Tuning a minibinder against an IDEAL domain-containing protein

Target, an IDEAL domain-containing protein (possibly one domain of it): MAQKFEIGEIVFVKTDLKAGYLYQNEIKTKGTYVSKSHKKYQGKFGIVQAYVRGGYELRFGAEYDMNSIYYDEMLEKFIDLVAKNIEVSTETSNLVRYLEIHNIQRCIDNALTTRMFETDRDGFNKLVDTYNELSKR

Starting binder, 94 residues: SRRIELELFEPGDRYYAKYKIVIIDDGEEITARFYESLGRGRWRLVDTASIDVDPSLDEQENLDRMIQVIKRRARSMGIDMDDFNVIADFYDDN

Computed backbone of the complex, before any changes:
């Protein structure tokens, strides 16, 4: 099966995307090199809008990046990051996570409209609670 | 041998690549042929480059070496590949 992420799924664009590195899809038939558009959205959460040419077009809140295709090696599942944070949930790791959550506010609002709770209810519920606590001023 | 085709799309063009680069790694030498689109599926060869495979490096590392060569050649032609949406296609011949 070539498609790893579902349309409507929340994904994270990996930080530190390397210029000159070939990022491929899961079955290694397609790939891309980092563009200026990819760099603009690295470290952000996006919602899968389409599966095209073996990769993904993503929406980042109100911005739909229709000109870049993101491949599997560039992305992590949002749910996997939540699970990792829960497993490594030490006092020291929470501070780094809090600094990065700022960008997911719009992605979480969009996740409600795409019904993420149907794909991983426990992960979604824990994230919403954590996000609400962190979003208090 | 291993064949990789890179298509370079200008921002905003989802259908027609402006450039195509064909990379062939035969296990001893990696060659690249740089093409410019003439439209309607036609291509003009505008440059070639080659490097020897470094046997101490894996396939991805050797490809990365060739990609740096390609980027330098593109810059000499006034082309910044980082401005393009690149789609790579991989073909294996065993």
């Amino acid at each position: 099966m070539a498609q790893k992420f579902e349309i409507g799924e929340i994904v994270f664009v990996k930080t530190d995307l390397k210029a000159g590195y070939l990022y491929q899809n899961e079955i290694k038939t397609k790939g891309t090199y980092v563009s200026k558009s990819h760099k603009k959205y690295q470290g952000k959460f996006g919602i899968v809008q389409a599966y095209v040419r073996g990769g993904y077009e993503l929406r980042f809140g109100a911005e739909y990046d229709m000109n870049s295709i993101y491949y599997d090696e560039m992305l992590e599942k949002f749910i996997d990051l939540v699970a990792k944070n829960i497993e490594v949930s030490t006092e020291t790791s929470n501070l780094v996570r809090y600094l990065e959550i700022h960008n997911i506010q719009r992605c979480i609002d969009n996740a409600l409209t795409t019904r993420m709770f149907e794909t991983d209810r426990d992960g979604f519920n824990k994230l919403v609670d954590t996000y609400n606590e962190l979003s208090k001023r | 041998s291993r064949r990789i085709e890179l298509e370079l799309f200008e921002p905003g063009d989802r259908y027609y690549a402006k450039y195509k680069i064909v990379i062939i790694d035969d296990g001893e030498e990696i060659t690249a042929r740089f093409y410019e689109s003439l439209g309607r599926g036609r291509w003009r060869l505008v440059d070639t480059a080659s490097i020897d495979v470094d046997p101490s490096l894996d396939e991805q590392e050797n490809l990365d070496r060739m990609i740096q060569v390609i980027k330098r050649r593109a810059r000499s032609m006034g082309i910044d590949m980082d401005d393009f949406n690149v789609i790579a296609d991989f073909y294996d011949d065993n």

The site was mostly target loops. Binder strand 5 ran along target Thr29 to Tyr33, making backbone hydrogen bonds, while binder Leu6 and Ile67 packed against that tyrosine. Binder Ile87 rested on target Arg53, and binder Asp83 paired with target Lys36. All structures and binding effects here were computed, not measured.

The D82G/A88S mutant was predicted to bind far less avidly than the starting design. Binder Asp82 had only grazed target Lys36, whereas Ala88 had sat against target Leu22 and Gly31. A hydroxyl may suit that snug spot poorly, but the mutant gave no reliable pose to check.

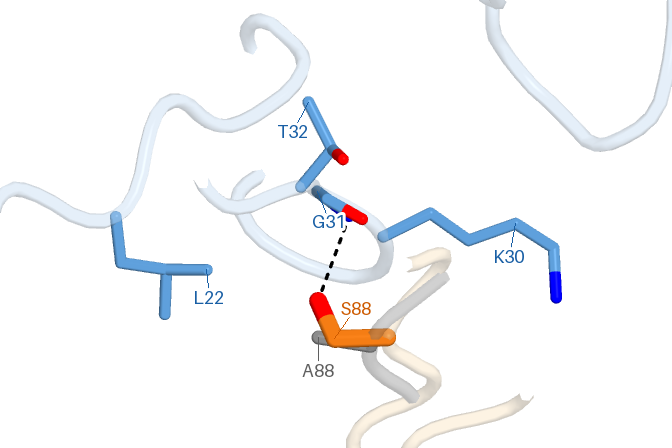
A88S beside target Leu22 and Gly31, with the old side chain gray, the new one orange and target residues blue. Only one of the repeated predictions is pictured each time, with dashes for its possible hydrogen bonds; the text goes by what most predictions agree on, which may be fewer bonds.

For I67W/F90W, the predicted outcome was essentially no change. Binder Trp67 kept target Tyr33 and added Gly20, while Trp90 kept target Leu22, Gln24 and Thr29 but lost Lys30. Both positions apparently had room for larger rings. The starting design remained the current lead.

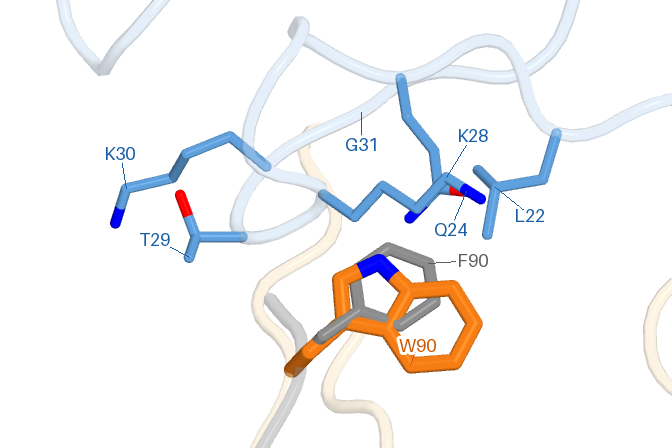
F90W beside target Leu22, Gln24, Thr29 and Lys30.

The L63Y/I87Y complex was modelled as about as tight as the current lead's. Binder position 63 lost a faint contact with target Leu22, and position 87 moved from target Arg53 to Ile69, perhaps an even trade. Neither mutation was kept.

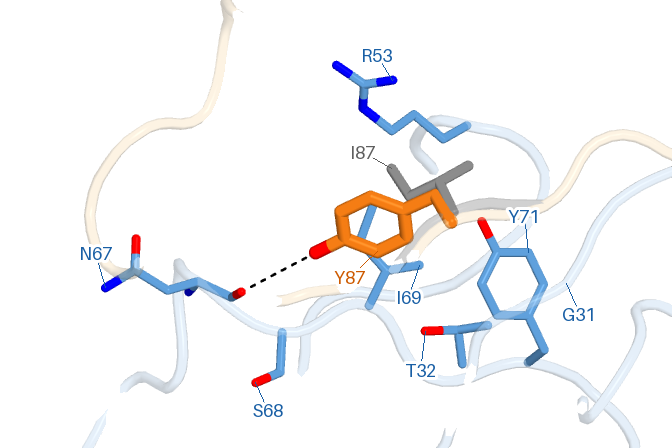
I87Y beside target Arg53 and Ile69.

D82E/V86M came out as a tighter predicted binder and became the current lead. Where Asp82 had grazed target Lys36, Glu82 packed against it, hydrogen-bonded to its backbone and formed a salt bridge with target Lys39. The extra methylene plausibly helped it reach. Binder Met86 kept valine's contacts with target Thr32 and Tyr33, and binder Asp80 gained a salt bridge to target Lys36. The two mutations' shares could not be separated.

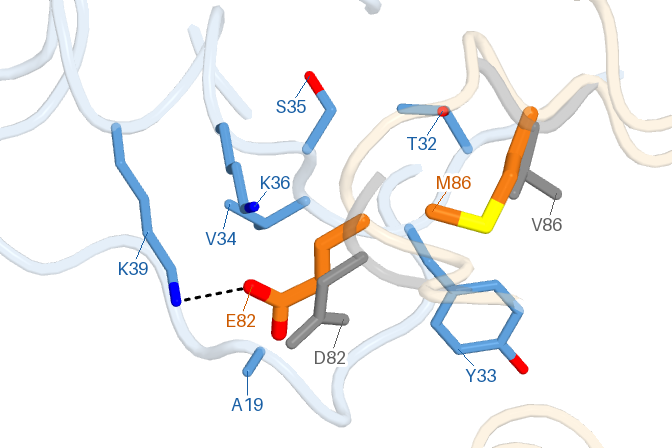
V86M and D82E beside target Thr32, Tyr33, Lys36 and Lys39.

On this new background, M66A/M86I was predicted to hinder binding. Binder position 66 had no lasting target contact either way, and Ile86 kept target Thr32 and Tyr33. Peripheral packing slipped, including binder Phe9 on target Arg53, but the contacts at the mutated sites did not explain the loss.

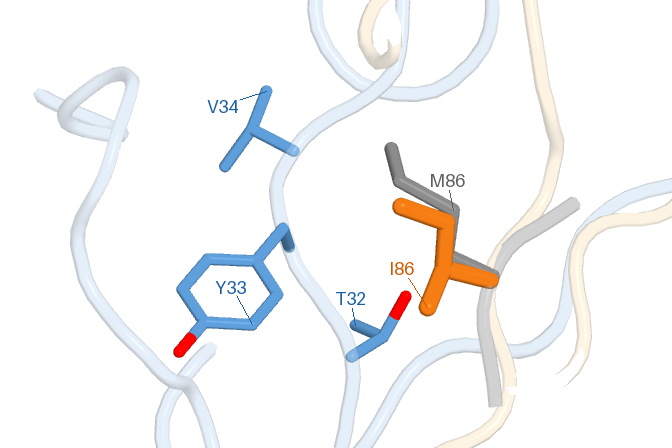
M86I beside target Thr32, Tyr33 and Val34.

Carrying L63S/A88L, the modelled complex appeared less stable than the current lead's. Ser63 gave up light contacts with target Leu22 and Tyr33. Leu88 kept target Gly31 and added Thr32 and Tyr33, but binder Leu6 came off that tyrosine. The larger side chain may have gained contacts at a neighbour's expense.

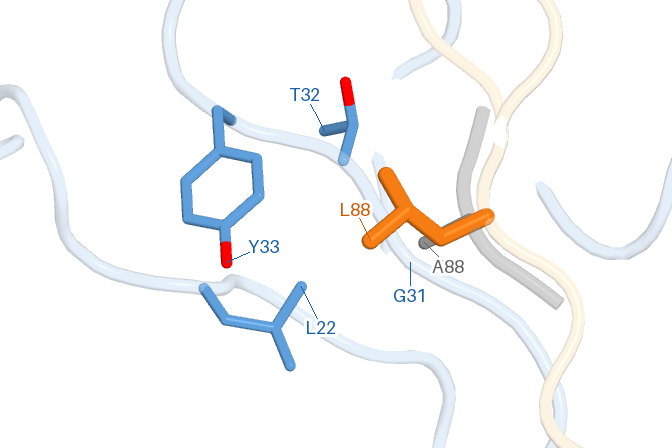
A88L beside target Leu22, Gly31, Thr32 and Tyr33.

The Y15K/D80G mutant was expected to bind less avidly than the current lead. Binder Tyr15 had only brushed target Arg53, and lysine found no steady partner. Gly80 removed the salt bridge to target Lys36. Both mutations made the binder more positive, which may be unwelcome at a site this basic.

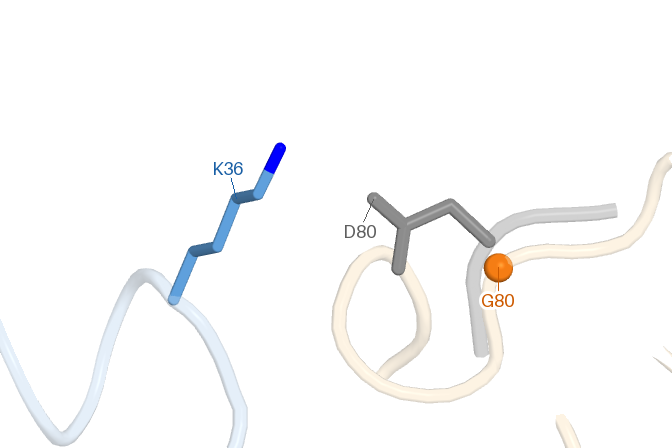
D80G beside target Lys36.

The computed outcome of E82D/M86H was a large loss. Asp82 still held target Lys36 but no longer paired with Lys39. His86 stayed on target Thr32 and Tyr33, though its polar ring may have been a poor substitute for flexible, hydrophobic methionine.

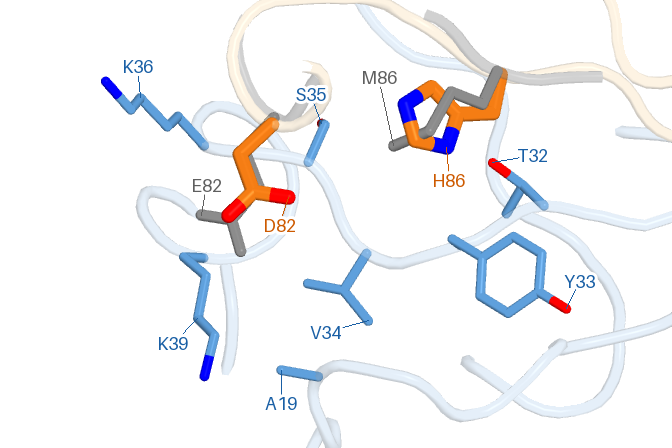
E82D and M86H beside target Thr32, Tyr33, Lys36 and Lys39.

The P11I/R14H complex was predicted to be less tight than the current lead's. Binder Pro11 had packed against target Asn67, which isoleucine hardly reached. His14 kept the backbone hydrogen bond to target Arg53 but lost the salt bridge to Glu57, as might be expected of a shorter, mostly neutral side chain.

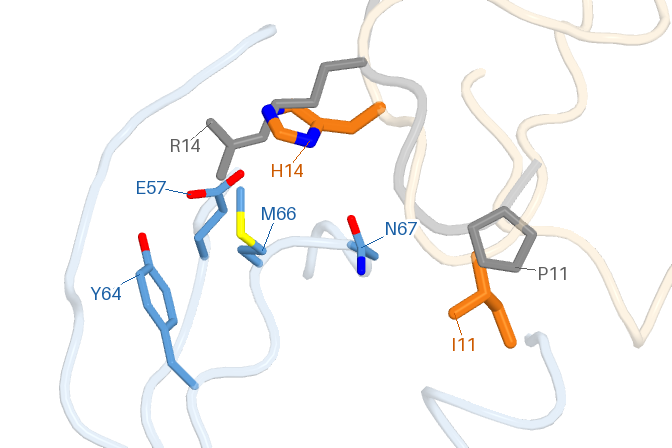
R14H and P11I beside target Glu57 and Asn67.

Q60N/E82D came out as a looser predicted binder. Each mutation removed one methylene, and each position lost a partner: Asn60 left target Tyr21, and Asp82 again lacked the salt bridge to target Lys39. Reach may have mattered at either site.

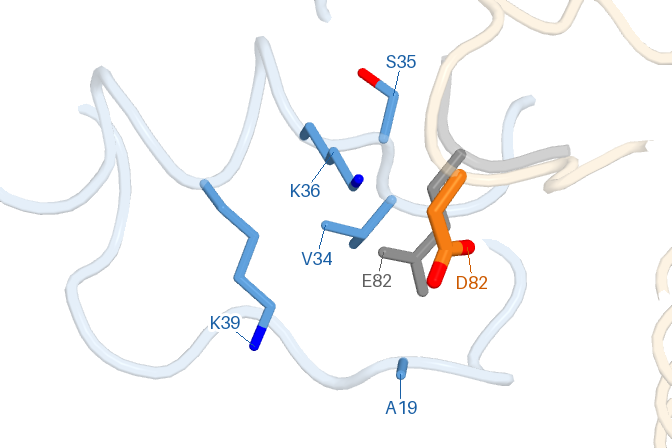
E82D beside target Ser35, Lys36 and Lys39.

E82Q/A88W was predicted to hinder binding severely. No trustworthy pose emerged, so any explanation is inference. Glutamine lacks the charge that had paired binder Glu82 with target Lys39, and tryptophan was probably too bulky where Ala88 had lain against target Gly31.

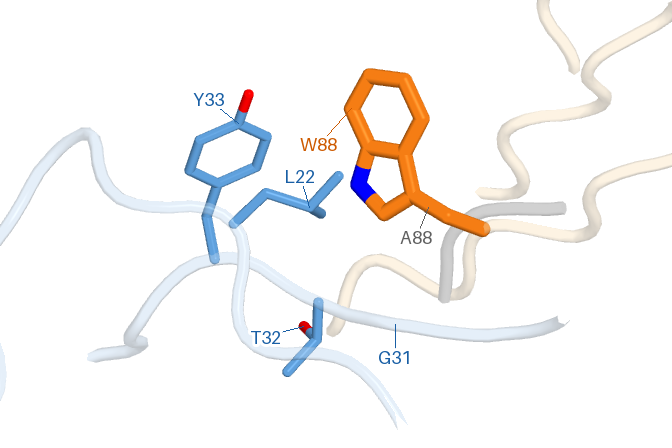
A88W beside target Leu22, Gly31 and Tyr33.

With K71P/I87L, the modelled complex appeared far more stable, and this mutant became the current lead. Binder Lys71 had hydrogen-bonded to the backbone of target Ala19, whereas Pro71 packed against target Tyr33. Leu87 kept target Arg53 and released Ile69. Binder Ile4 also gained target Leu22, and binder Ile67 gained target Tyr21 and Leu22, although some peripheral contacts went. Proline usually disrupts helices, but here it may have let helix 1 settle against this hydrophobic patch.

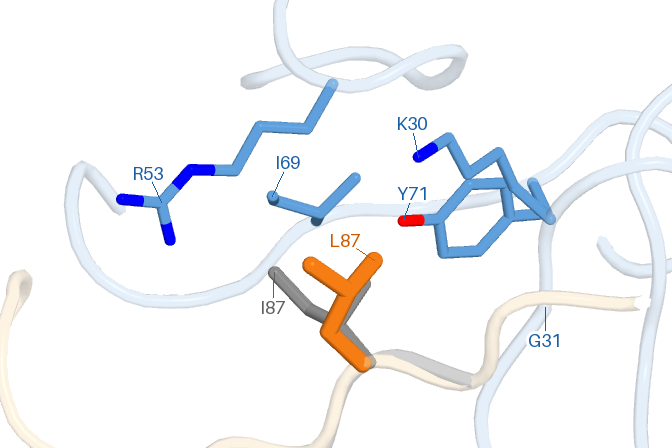
I87L beside target Arg53 and Ile69.

The P71A/M86I mutant was predicted to bind far less avidly than this new lead. Ala71 lost target Tyr33, and the recently gained packing of binder Ile4 and Ile67 disappeared. Ile86 lost target Ser35 and added a backbone hydrogen bond with Tyr33, which apparently could not compensate.

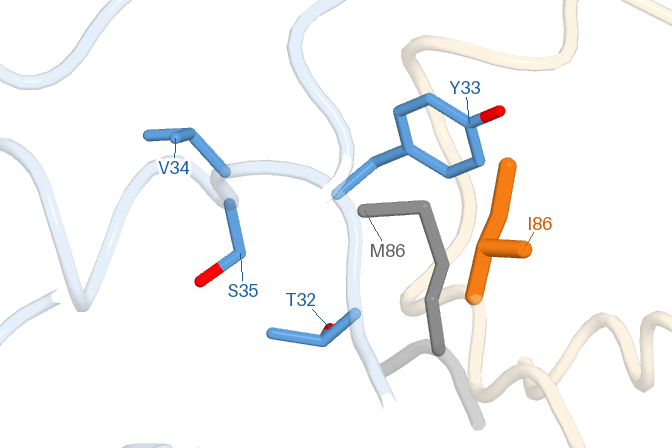
M86I beside target Thr32, Tyr33 and Ser35.

For P71A/E82D, the predicted result was a large loss. Ala71 again left target Tyr33, and the same Ile4 and Ile67 contacts vanished. Asp82 lost target Ser35 and Lys39 and only skimmed Lys36. Binder Gln60 returned to target Tyr21, suggesting a drift toward the earlier arrangement.

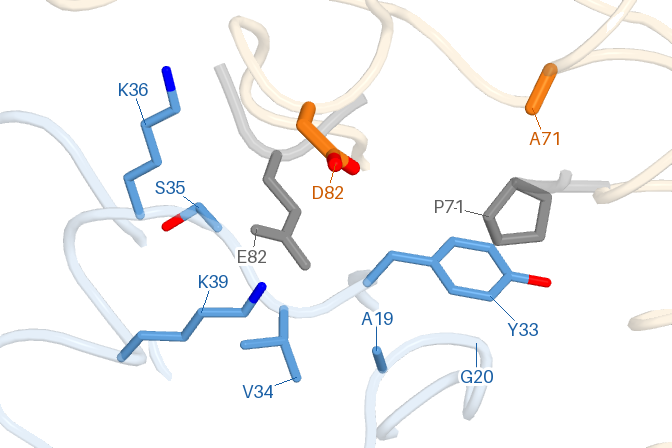
E82D and P71A beside target Tyr33, Ser35, Lys36 and Lys39.

The L6F/D83V complex was computed to be far less tight than the current lead's, and its pose was too uncertain to read. Phenylalanine may have crowded the spot where binder Leu6 met target Tyr33, and valine could not replace the salt bridge from binder Asp83 to target Lys36.

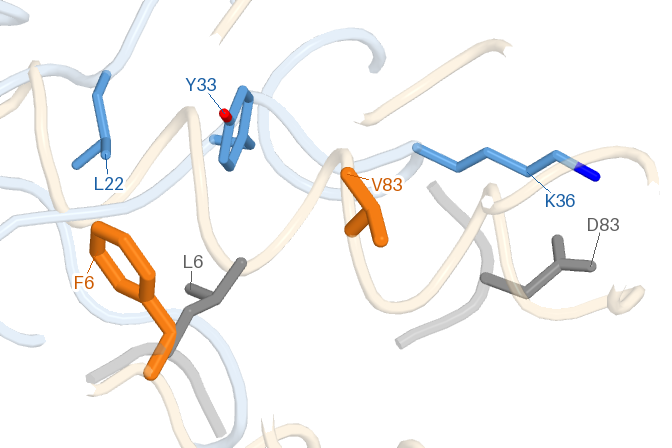
L6F and D83V, laid onto the earlier design's pose, beside target Leu22, Tyr33 and Lys36.

E82D/L87Y came out about level with the current lead in predicted binding and was not kept. This time Asp82 retained target Ser35, Lys36 and the Lys39 salt bridge, suggesting that the bridge mattered more than which acid made it. Tyr87 stayed on target Arg53 and added Ile69.

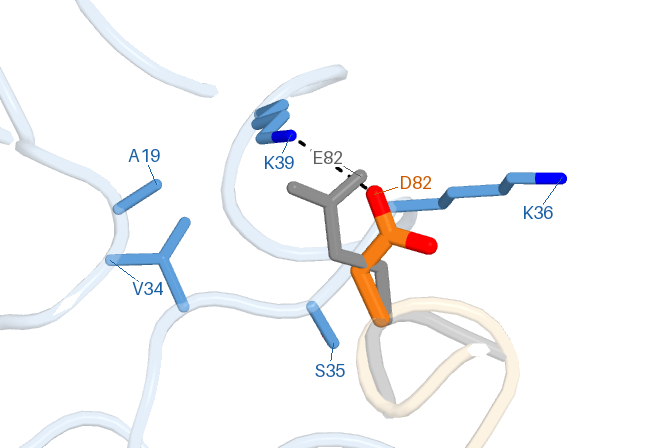
E82D beside target Ser35, Lys36 and Lys39.

R14S/P71K was predicted to hinder binding greatly. Ser14 lost the backbone hydrogen bond to target Arg53. The restored Lys71 found no steady partner, and binder Ile4 and Ile67 again lost their packing in the target's Tyr21/Leu22 patch, as they had whenever the proline was replaced.

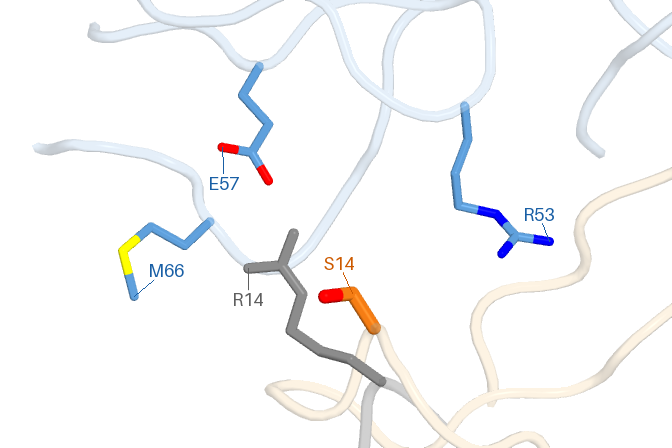
R14S beside target Arg53, Glu57 and Met66.

The best design overall carried K71P, D82E, V86M and I87L. It was predicted to bind far better than the start, with a confidently modelled interface.

Final sequence: SRRIELELFEPGDRYYAKYKIVIIDDGEEITARFYESLGRGRWRLVDTASIDVDPSLDEQENLDRMIQVIPRRARSMGIDMEDFNMLADFYDDN

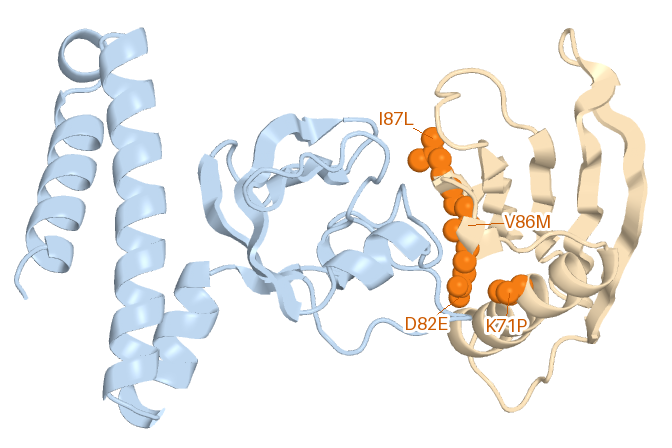
The final complex, with the target pale blue, the binder pale orange and side chains that differ from the start as orange spheres.

Since mutations always came in pairs, the preferences at single positions are inferences. The predictions favored a binder strand hydrogen-bonded along target Thr29, Gly31 and Thr32, with methionine at 86, a small alanine at 88 and an aromatic ring at 90. Binder position 87 was more forgiving, accepting isoleucine, leucine or tyrosine. They also favored a hydrophobic cover over target Tyr21, Leu22 and especially Tyr33, built from binder Ile4, Leu6, Ile67, Ile70, Pro71, Met81 and Met86. Around it, they favored acids at binder 82 and 83 facing target Lys39 and Lys36, with glutamate making the bridge from 82 more dependably than aspartate.

The changes to avoid, going by the weaker predicted binders, were replacing binder Pro71 or Arg14, enlarging Ala88 or Leu6, putting isoleucine or histidine at 86, and removing the acids at 80, 82 or 83.